# Substitutions in a nanobody against a DUF3828 domain-containing protein

A glutamine on one of the target's helices sat at the heart of the binding site, where the nanobody's CDR2 and CDR3 loops met. The target was a DUF3828 domain-containing protein from Gammaproteobacteria. Every structure and binding outcome described here was computed, and none was measured.

Target sequence: MKHLIITILLFASVVAKADDSKEIDLLAKPILELFKKGDISNVGSKALANSSISDYISKADLVQTDSQFYGYLNVLGEFYSVELIHQQGIEGTFITRWYVLKYKRQPALISLEFYKAKDKWEVHSINLKLELDDYFEERSKIEIGKLGIKES

Starting nanobody: DVQLVESGGGLVQPGGSLRLSCAASGFTFSRYLMGWFRQAPGKEREFIGTIYVRNGYTWYAVSEKGRFTISRDNSKNTLYLQMNSLRPEDTAVYYCARQKFISIGSGVRYWGQGTLVTVSS

Here is the predicted structure of the unmutated complex.
């Protein structure tokens, strides 16, 4: 009886993770297509269009974000590809996915954040890092933290 | 400590010009986006424009294009806002801001204390 209950819970957990991954993929795909198509004038607004967090974001902040995404990316030349390079977070609650955008002149690094408050995932944020070394610095802090070594 | 200090505000007549400065210290200036914002009484803070300090490339809110110019002097760690053809509706406190990445909402921004520009006859 107890072993059967444990087995059922583990199976349900595995199924839930698979459904979560598919749901997150469905949320990410239309956003990544914006970059592939060069439709980058309203990336922030489009990323959050159907998300509950949009109720807390001012119109001024959306305009700023959209303008900054466009301005930064528009001068990097021809778009080549977007690749998922890392995923991290709290399973079932909050997931960050990191993507590298390859352009002719230089790469760009974005992250998408996803939040599951109850029973549905939503896009929570989209971020653009200006330099890849900022990503590497964040990764290094995690590794140093695991070793217990102080970093300044 | 990160510090941003705006200066150059004051009273100016309609049609006049003014150059604002933002002195930056406590960080590697070239690695950041720097922005200009303003806030008129009773209104939300409004985005004016952004410069990527490393390469000097600028972009502006659509409504501000053509009258305002953002520049920087890396040797002085200073950001500038040249404002031309000023109008009474440009009356506001002007802020510079630093951010390391572009994010929905604020991102990681540090703000200056602001400088008041009054456009009045």
């Amino acid at each position: 009886m107890k072993h059967l209950i444990i087995t059922i819970l583990l199976f349900a957990s595995v199924v839930a993770k698979a459904d979560d991954s598919k749901e997150i993929d469905l949320l990410a795909k239309p956003i990544l297509e914006l970059f592939k198509k060069g439709d980058i004038s309203n990336v922030g607004s489009k990323a959050l269009a159907n998300s509950s967090i949009s109720d807390y974001i001012s119109k001024a902040d959306l305009v700023q974000t959209d303008s900054q995404f466009y301005g930064y990316l528009n001068v990097l030349g021809e778009f080549y590809s977007v690749e998922l390079i890392h995923q991290q977070g709290i399973e079932g609650t909050f997931i960050t996915r990191w993507y590298v955008l390859k352009y002719k002149r230089q790469p760009a690094l974005i992250s998408l954040e996803f939040y599951k408050a109850k029973d549905k995932w939503e896009v929570h944020s989209i971020n653009l890092k200006l330099e890849l070394d900022d990503y590497f610095e964040e990764r290094s802090k995690i590794e140093i933290g695991k070793l217990g070594i102080k970093e300044s | 400590d990160v510090q941003l200090v705006e200066s150059g505000g004051g009273l100016v007549q309609p049609g006049g010009s003014l150059r604002l400065s933002c002195a930056a210290s406590g960080f590697t200036f070239s690695r950041y986006l720097m922005g200009w914002f303003r806030q008129a009484p009773g209104k939300e803070r409004e985005f004016i424009g952004t410069i990527y300090v490393r390469n000097g490339y600028t972009w502006y809110a659509v409504s501000e294009k053509g009258r305002f110019t953002i520049s920087r002097d890396n040797s002085k760690n200073t950001l500038y806002l040249q404002m031309n053809s000023l109008r009474p509706e440009d009356t506001a406190v002007y802020y510079c801001a630093r951010q390391k990445f572009i994010s929905i909402g604020s991102g990681v921004r540090y703000w200056g204390q602001g400088t008041l520009v009054t456009v009045s006859s």

Numbering runs sequentially along each chain and follows no antibody scheme. The central glutamine was target Q68, and the site also included a strand around I126, a loop bearing K129, L130 and E131, and the nearby D134. Each variant was made from, and compared with, the best design up to that point, called the working design.

## T50I+I102T

Pairing T50I in CDR2 with I102T in CDR3 was expected to hurt badly. Binder T50 had hydrogen-bonded to target Q68, while I102 had nestled among target Q68, F69, Y72, L128 and L130. The variant could not be placed reliably on the target and was dropped. One substitution removed a bonding hydroxyl and the other put a hydroxyl in largely nonpolar surroundings, so either could have been responsible.

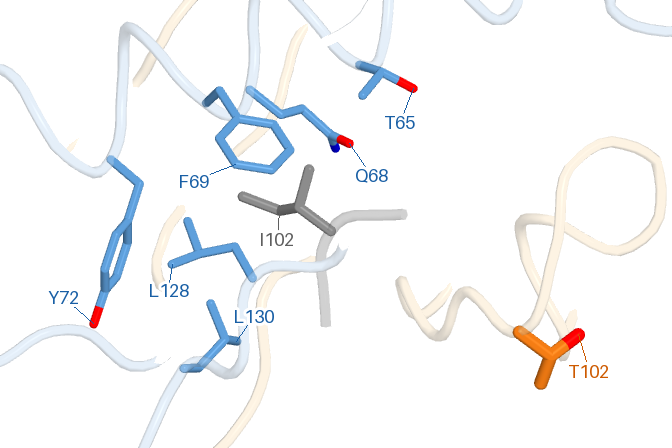
I102T is laid onto the earlier pose near target Q68, F69, Y72 and L128, with the old side chain gray, the new one orange and target residues blue. Throughout, dashed lines are the polar contacts of just the one model drawn; the text counts only contacts that most of the models share.

## Y32R+G105A

Y32R in CDR1 together with G105A in CDR3 was expected to hurt, and the pair was not kept. Neither original residue had touched the target steadily, and the variant had no dependable binding geometry, so the contacts did not explain the result.

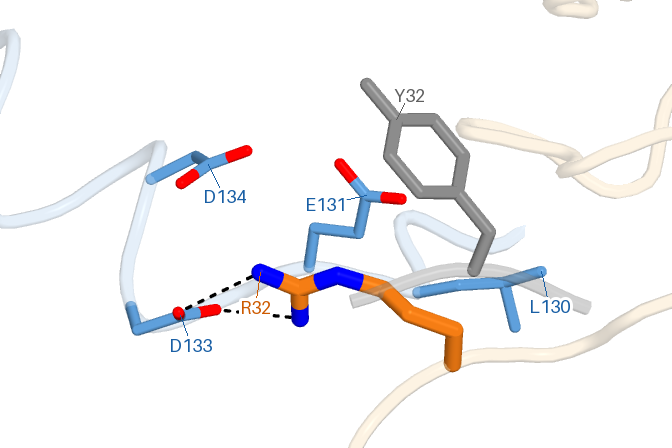
Y32R is shown with target L130, E131, D133 and D134.

## K100Y

The CDR3 substitution K100Y was predicted to hurt. The lysine had formed a salt bridge with target D134, which a neutral tyrosine cannot do. That loss was a plausible cause, although the variant's placement was uncertain. The working design retained K100.

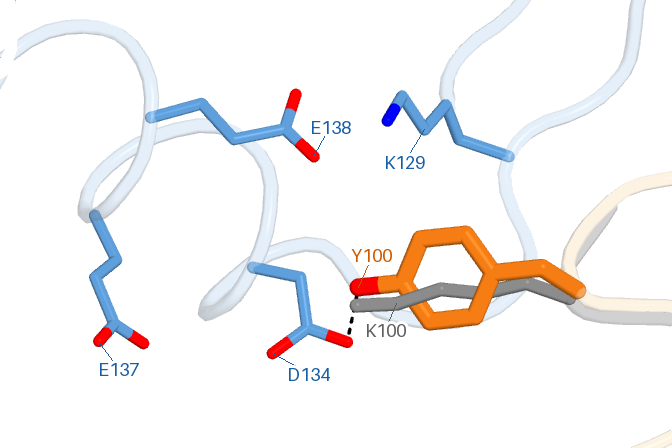
K100Y appears beside target K129, D134, E137 and E138.

## R54T

In CDR2, R54T was expected to hurt severely. The arginine had made a salt bridge with target E131, and no convincing complex emerged without it. Threonine probably lacked both the charge and the reach for this acidic partner, and it was set aside.

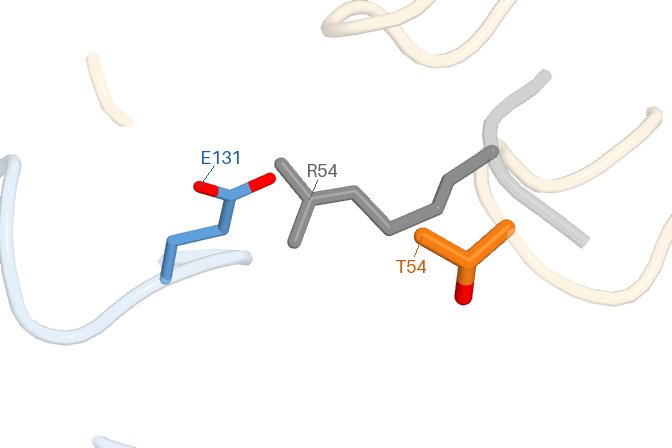
R54T is overlaid on the earlier pose next to target E131.

## R54Q

R54Q, at the same position, was also expected to hurt severely. Glutamine is longer than threonine and can donate hydrogen bonds, yet the binding geometry was again unresolved. Together, the two variants suggested that target E131 called for a positive charge. R54 stayed.

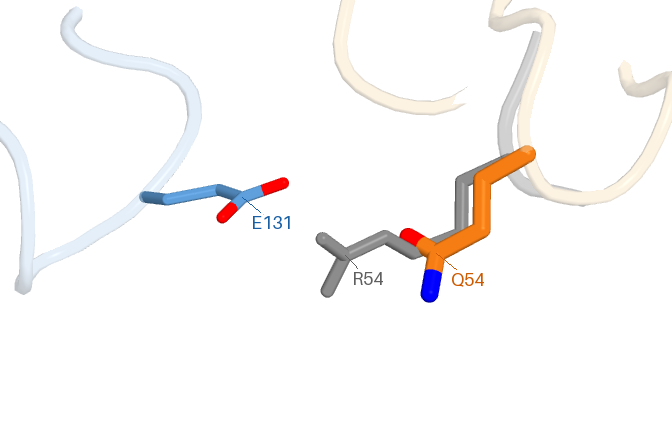
R54Q is superimposed on the earlier pose, with target E131 drawn.

## R31A+S103M

The combination of R31A in CDR1 and S103M in CDR3 was predicted to hurt and was discarded. Binder R31 had formed salt bridges with target E131, D134 and E137. Binder S103 had hydrogen-bonded to target N127 and, through its backbone, to T65. Neither new side chain offered the same polar chemistry, but there was no trustworthy model of the complex, and their effects could not be separated.

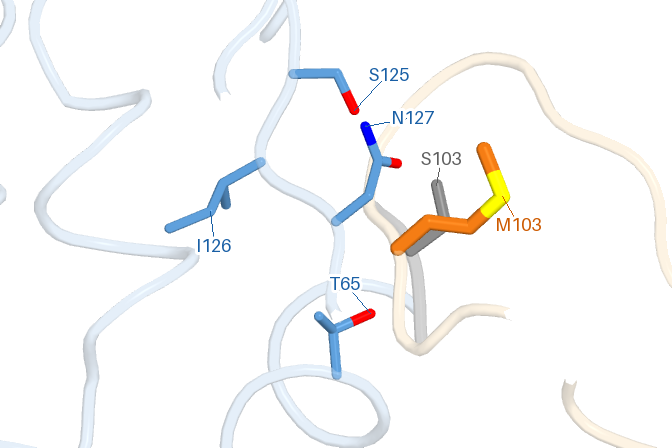
S103M is shown among target T65, S125, I126 and N127.

## Y52D

Y52D in CDR2 was expected to hurt greatly. The tyrosine had rested on target L130 and hydrogen-bonded to E131, whereas the variant could not be positioned with any certainty. Aspartate presumably gave up the ring's packing while bringing a negative charge close to another. Y52 was retained.

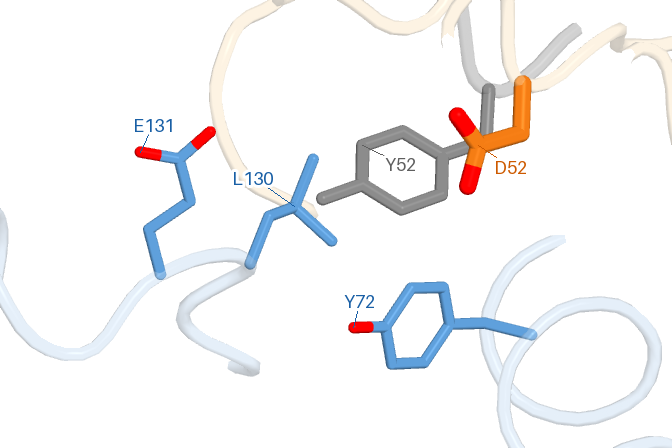
Y52D is drawn with target Y72, L130 and E131.

## R31G+I104Q

R31G in CDR1 combined with I104Q in CDR3 was expected to help, and this variant became the working design. Binder G31 only grazed target E131, giving up the arginine's salt bridges, and binder Y52 lost its hydrogen bond to that glutamate.

Binder Q104 preserved the isoleucine's packing against target G44, L48, I57 and T65, along with the backbone-to-backbone hydrogen bond to I126. It also reached target L62 and hydrogen-bonded to T65. These additions may have outweighed the losses, but this pair alone could not show which substitution deserved the credit.

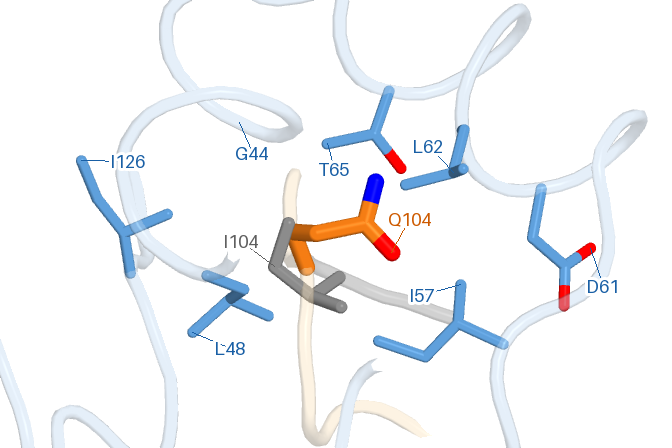
I104Q is shown amid target G44, L48, I57, L62, T65 and I126.

## T50A

The CDR2 substitution T50A was predicted to hurt badly and was not adopted. Threonine had both touched and hydrogen-bonded to target Q68. Alanine is smaller and has no hydroxyl, which may be why the variant found no well-defined position on the target.

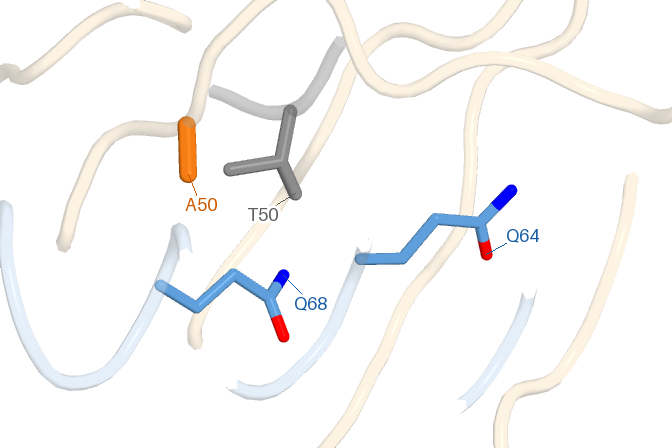
T50A appears with target Q64 and Q68.

## F101D

F101D in CDR3 was expected to help. In the working design, the phenylalanine had leaned on target N127. Aspartate instead lay against target K129, formed a salt bridge with it and hydrogen-bonded to the backbone of L130. Elsewhere, binder Y52 regained its hydrogen bond to target E131, and binder K100 its salt bridge with target D134.

A small acid apparently suited the lysine and backbone of this loop better than an aromatic ring did. D101 was carried forward.

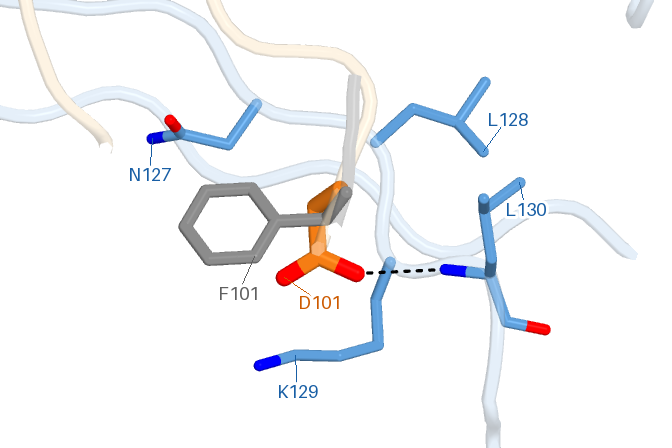
F101D is drawn alongside target N127, L128, K129 and L130.

## G107I

Further along CDR3, G107I was expected to help greatly, and it joined the working design. Glycine had made no lasting contact, whereas isoleucine settled against target D61. Binder Q104 meanwhile lost touch with target L62. The added contact seemed modest for so large a gain, so the branched side chain may also have steadied a flexible loop.

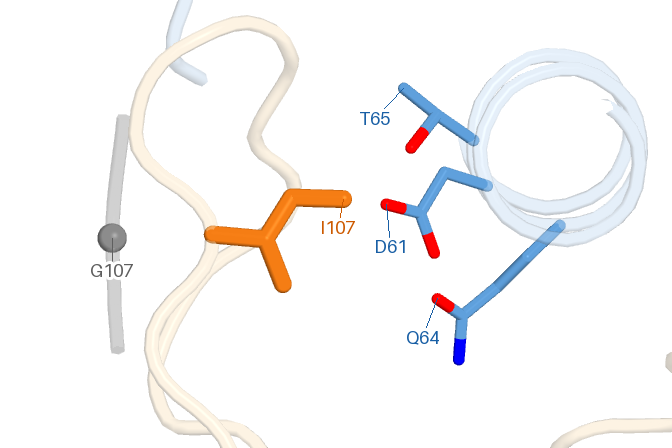
G107I is shown near target D61, Q64 and T65.

## Y52F+G105H

Together, Y52F in CDR2 and G105H in CDR3 were predicted to hurt severely. Binder F52 kept its contact with target L130 and added Y72, but lost the hydrogen bond to E131. Where G105 had only brushed the surface, H105 pressed against target I57, H124 and S125 and hydrogen-bonded to the H124 backbone.

Binder Q104 gained hydrogen bonds to the target backbone at G44 and I126. However, binder T50 lost its hold on target Q68, and binder F47 parted from target V63. The new contacts apparently did not repay those lost. Neither substitution could be blamed alone, and neither was kept.

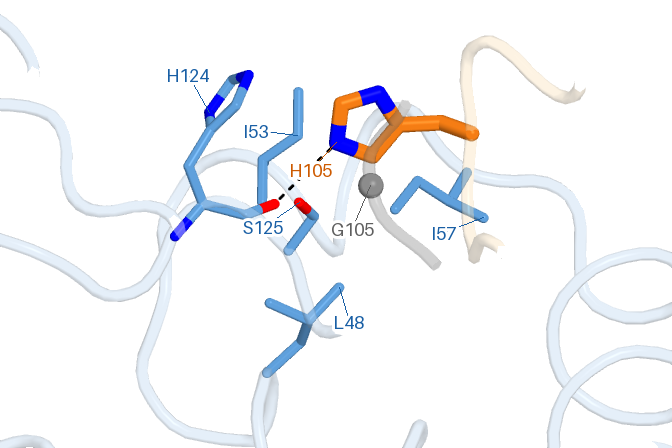
G105H appears among target L48, I53, I57, H124 and S125.

## Q104V

Q104V in CDR3 was expected to hurt greatly. Valine still touched target G44, L48, I57 and T65 and kept the backbone pairing with I126. It lost the glutamine's packing against target D61 and its hydrogen bonds to T65 and the D61 backbone. Binder I107 also left D61, and binder S106 switched its hydrogen bond from target N127 to E113. The pocket seemed to need a polar tip as well as packing, and Q104 stayed.

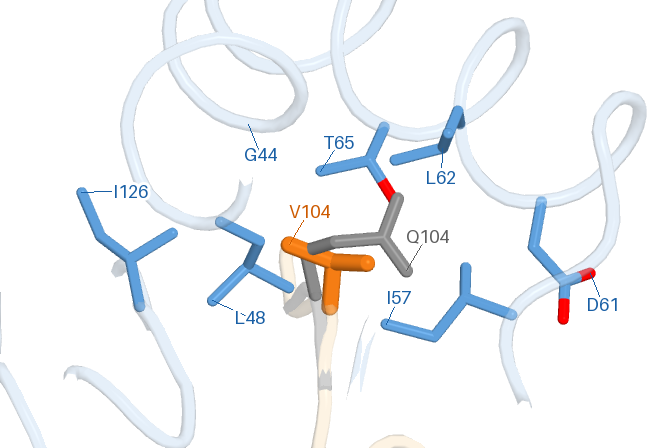
Q104V is drawn with target G44, L48, I57, D61, T65 and I126.

## S103D

At the neighboring position, S103D was predicted to hurt badly and was rejected. The backbone hydrogen bond to target T65 survived, but binder residues 103 and 106 both lost their hydrogen bonds to target N127. Serine's hydroxyl can donate a hydrogen bond, which a charged aspartate side chain cannot, and this may have mattered beside the strand.

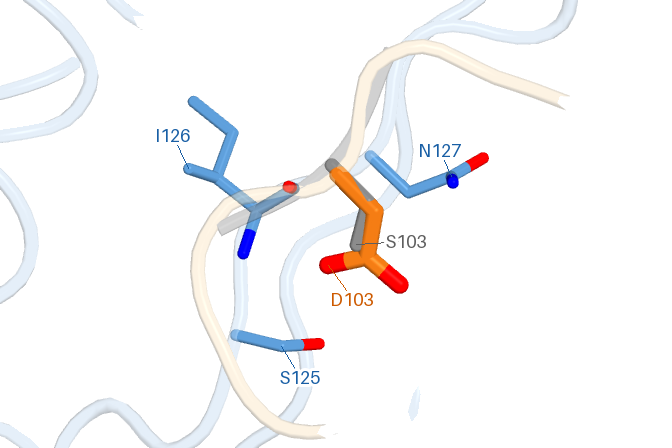
S103D is shown beside target S125, I126 and N127.

## I102L

The CDR3 substitution I102L was expected to hurt severely. Leucine retained contact with target Q68, F69, Y72 and L128, including the backbone bond to L128, but no longer reached L130. Binder T50 stopped packing against target Q68, and binder Q99 lost its hydrogen bond to target Q64.

In the nanobody framework, F47 traded target V63 for S67, E44 met target A60, and the R45 backbone bonded to target Q64. Such scattered changes suggested that moving one side-chain branch had shifted how the whole nanobody sat. I102 remained.

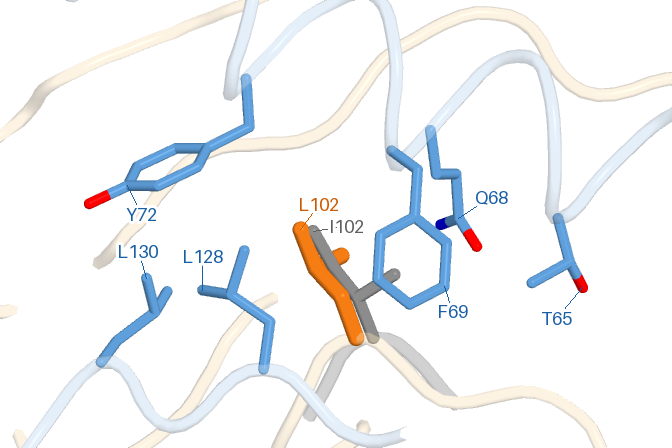
I102L appears amid target Q68, F69, Y72, L128 and L130.

## L33R

In CDR1, L33R was expected to hurt greatly. The leucine had made a nonpolar contact with target L130, and the variant yielded no reliable complex. A long, charged side chain was probably hard to accommodate there. The working design kept L33.

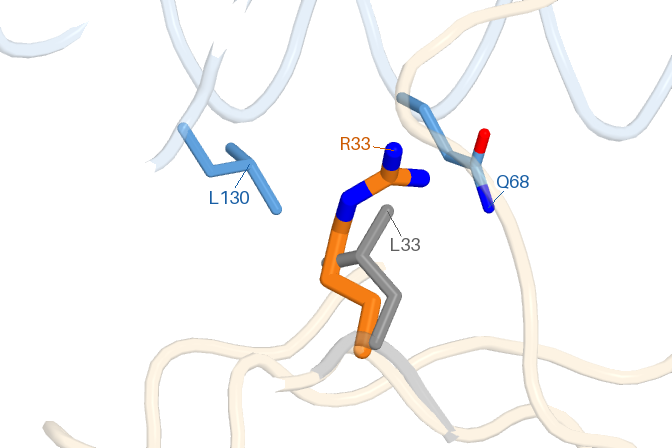
L33R is laid onto the earlier pose near target Q68 and L130.

## Q104I

Q104I, a return to the starting residue, was predicted to hurt badly and was not kept. Isoleucine covered the same target residues as glutamine, added L62 and preserved the backbone pairing with I126. It lacked the hydrogen bonds to target T65 and the D61 backbone. This variant isolated position 104 and, in agreement with Q104V, suggested that the amide was worth more than extra nonpolar contact.

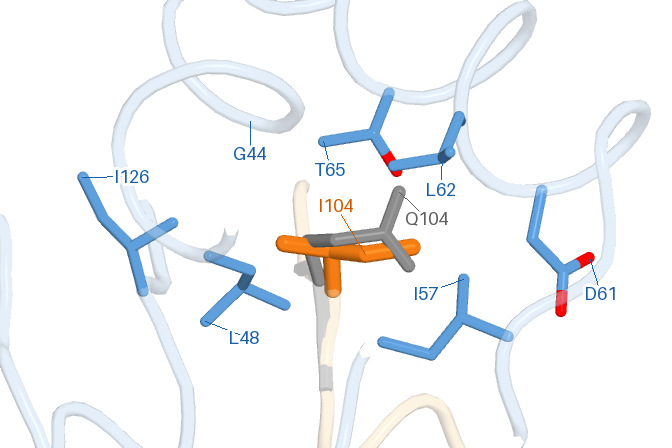
Q104I is shown with target L48, I57, D61, L62, T65 and I126.

## T50I

On its own, T50I in CDR2 was expected to hurt severely, leaving the working design unchanged. No credible binding geometry was found. Isoleucine is branched like threonine, but its side chain cannot hydrogen-bond to target Q68. Since the smaller alanine had also fared poorly, the missing hydroxyl was the likeliest common cause.

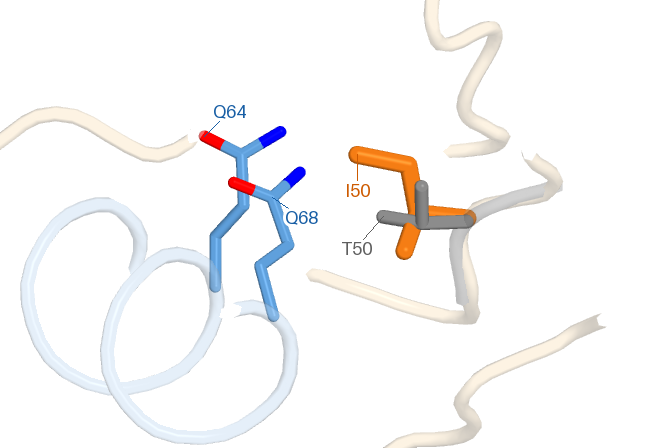
T50I is overlaid on the earlier pose beside target Q64 and Q68.

## R31G+F101D+I104Q+G107I

The best design overall carried R31G+F101D+I104Q+G107I. Together, these substitutions were expected to help greatly relative to the start, and the interface was predicted with confidence.

Final nanobody: DVQLVESGGGLVQPGGSLRLSCAASGFTFSGYLMGWFRQAPGKEREFIGTIYVRNGYTWYAVSEKGRFTISRDNSKNTLYLQMNSLRPEDTAVYYCARQKDISQGSIVRYWGQGTLVTVSS

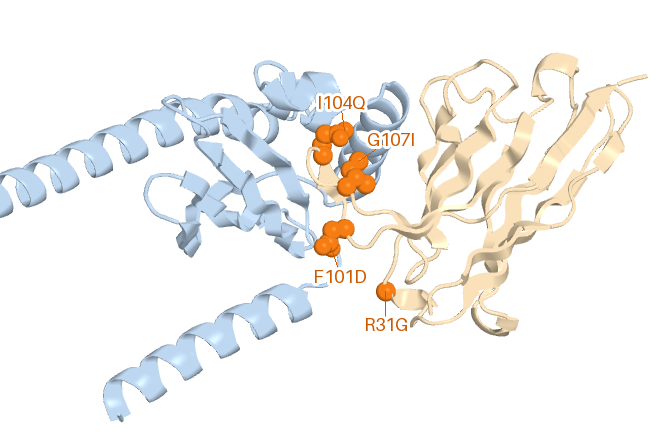
The whole final complex shows the target in pale blue and the binder in pale orange, with side chains that differ from the start as orange spheres.

## What this target wants from a binder

The predictions favored a CDR3 whose backbone paired with the target strand at I126 and L128. Along that loop, they preferred an acid at 101 for target K129, isoleucine at 102 for the patch around target F69 and Y72, and a small hydroxyl at 103 for target N127. Glutamine at 104 combined packing with hydrogen bonds to target D61 and T65, and isoleucine at 107 rested against target D61.

Elsewhere, they favored threonine at binder position 50 for target Q68, leucine at 33 and tyrosine at 52 against target L130, and positive charges at 54 and 100 for target E131 and D134. Glycine at 31 was compatible with the interface but was never tested alone.

The predictions argued against neutralizing those positive charges, removing the polar groups at 50 or 104, and placing arginine at 33 or aspartate at 52 or 103. At 102, even leucine was strongly disfavored, suggesting that this patch selected for shape as well as hydrophobicity.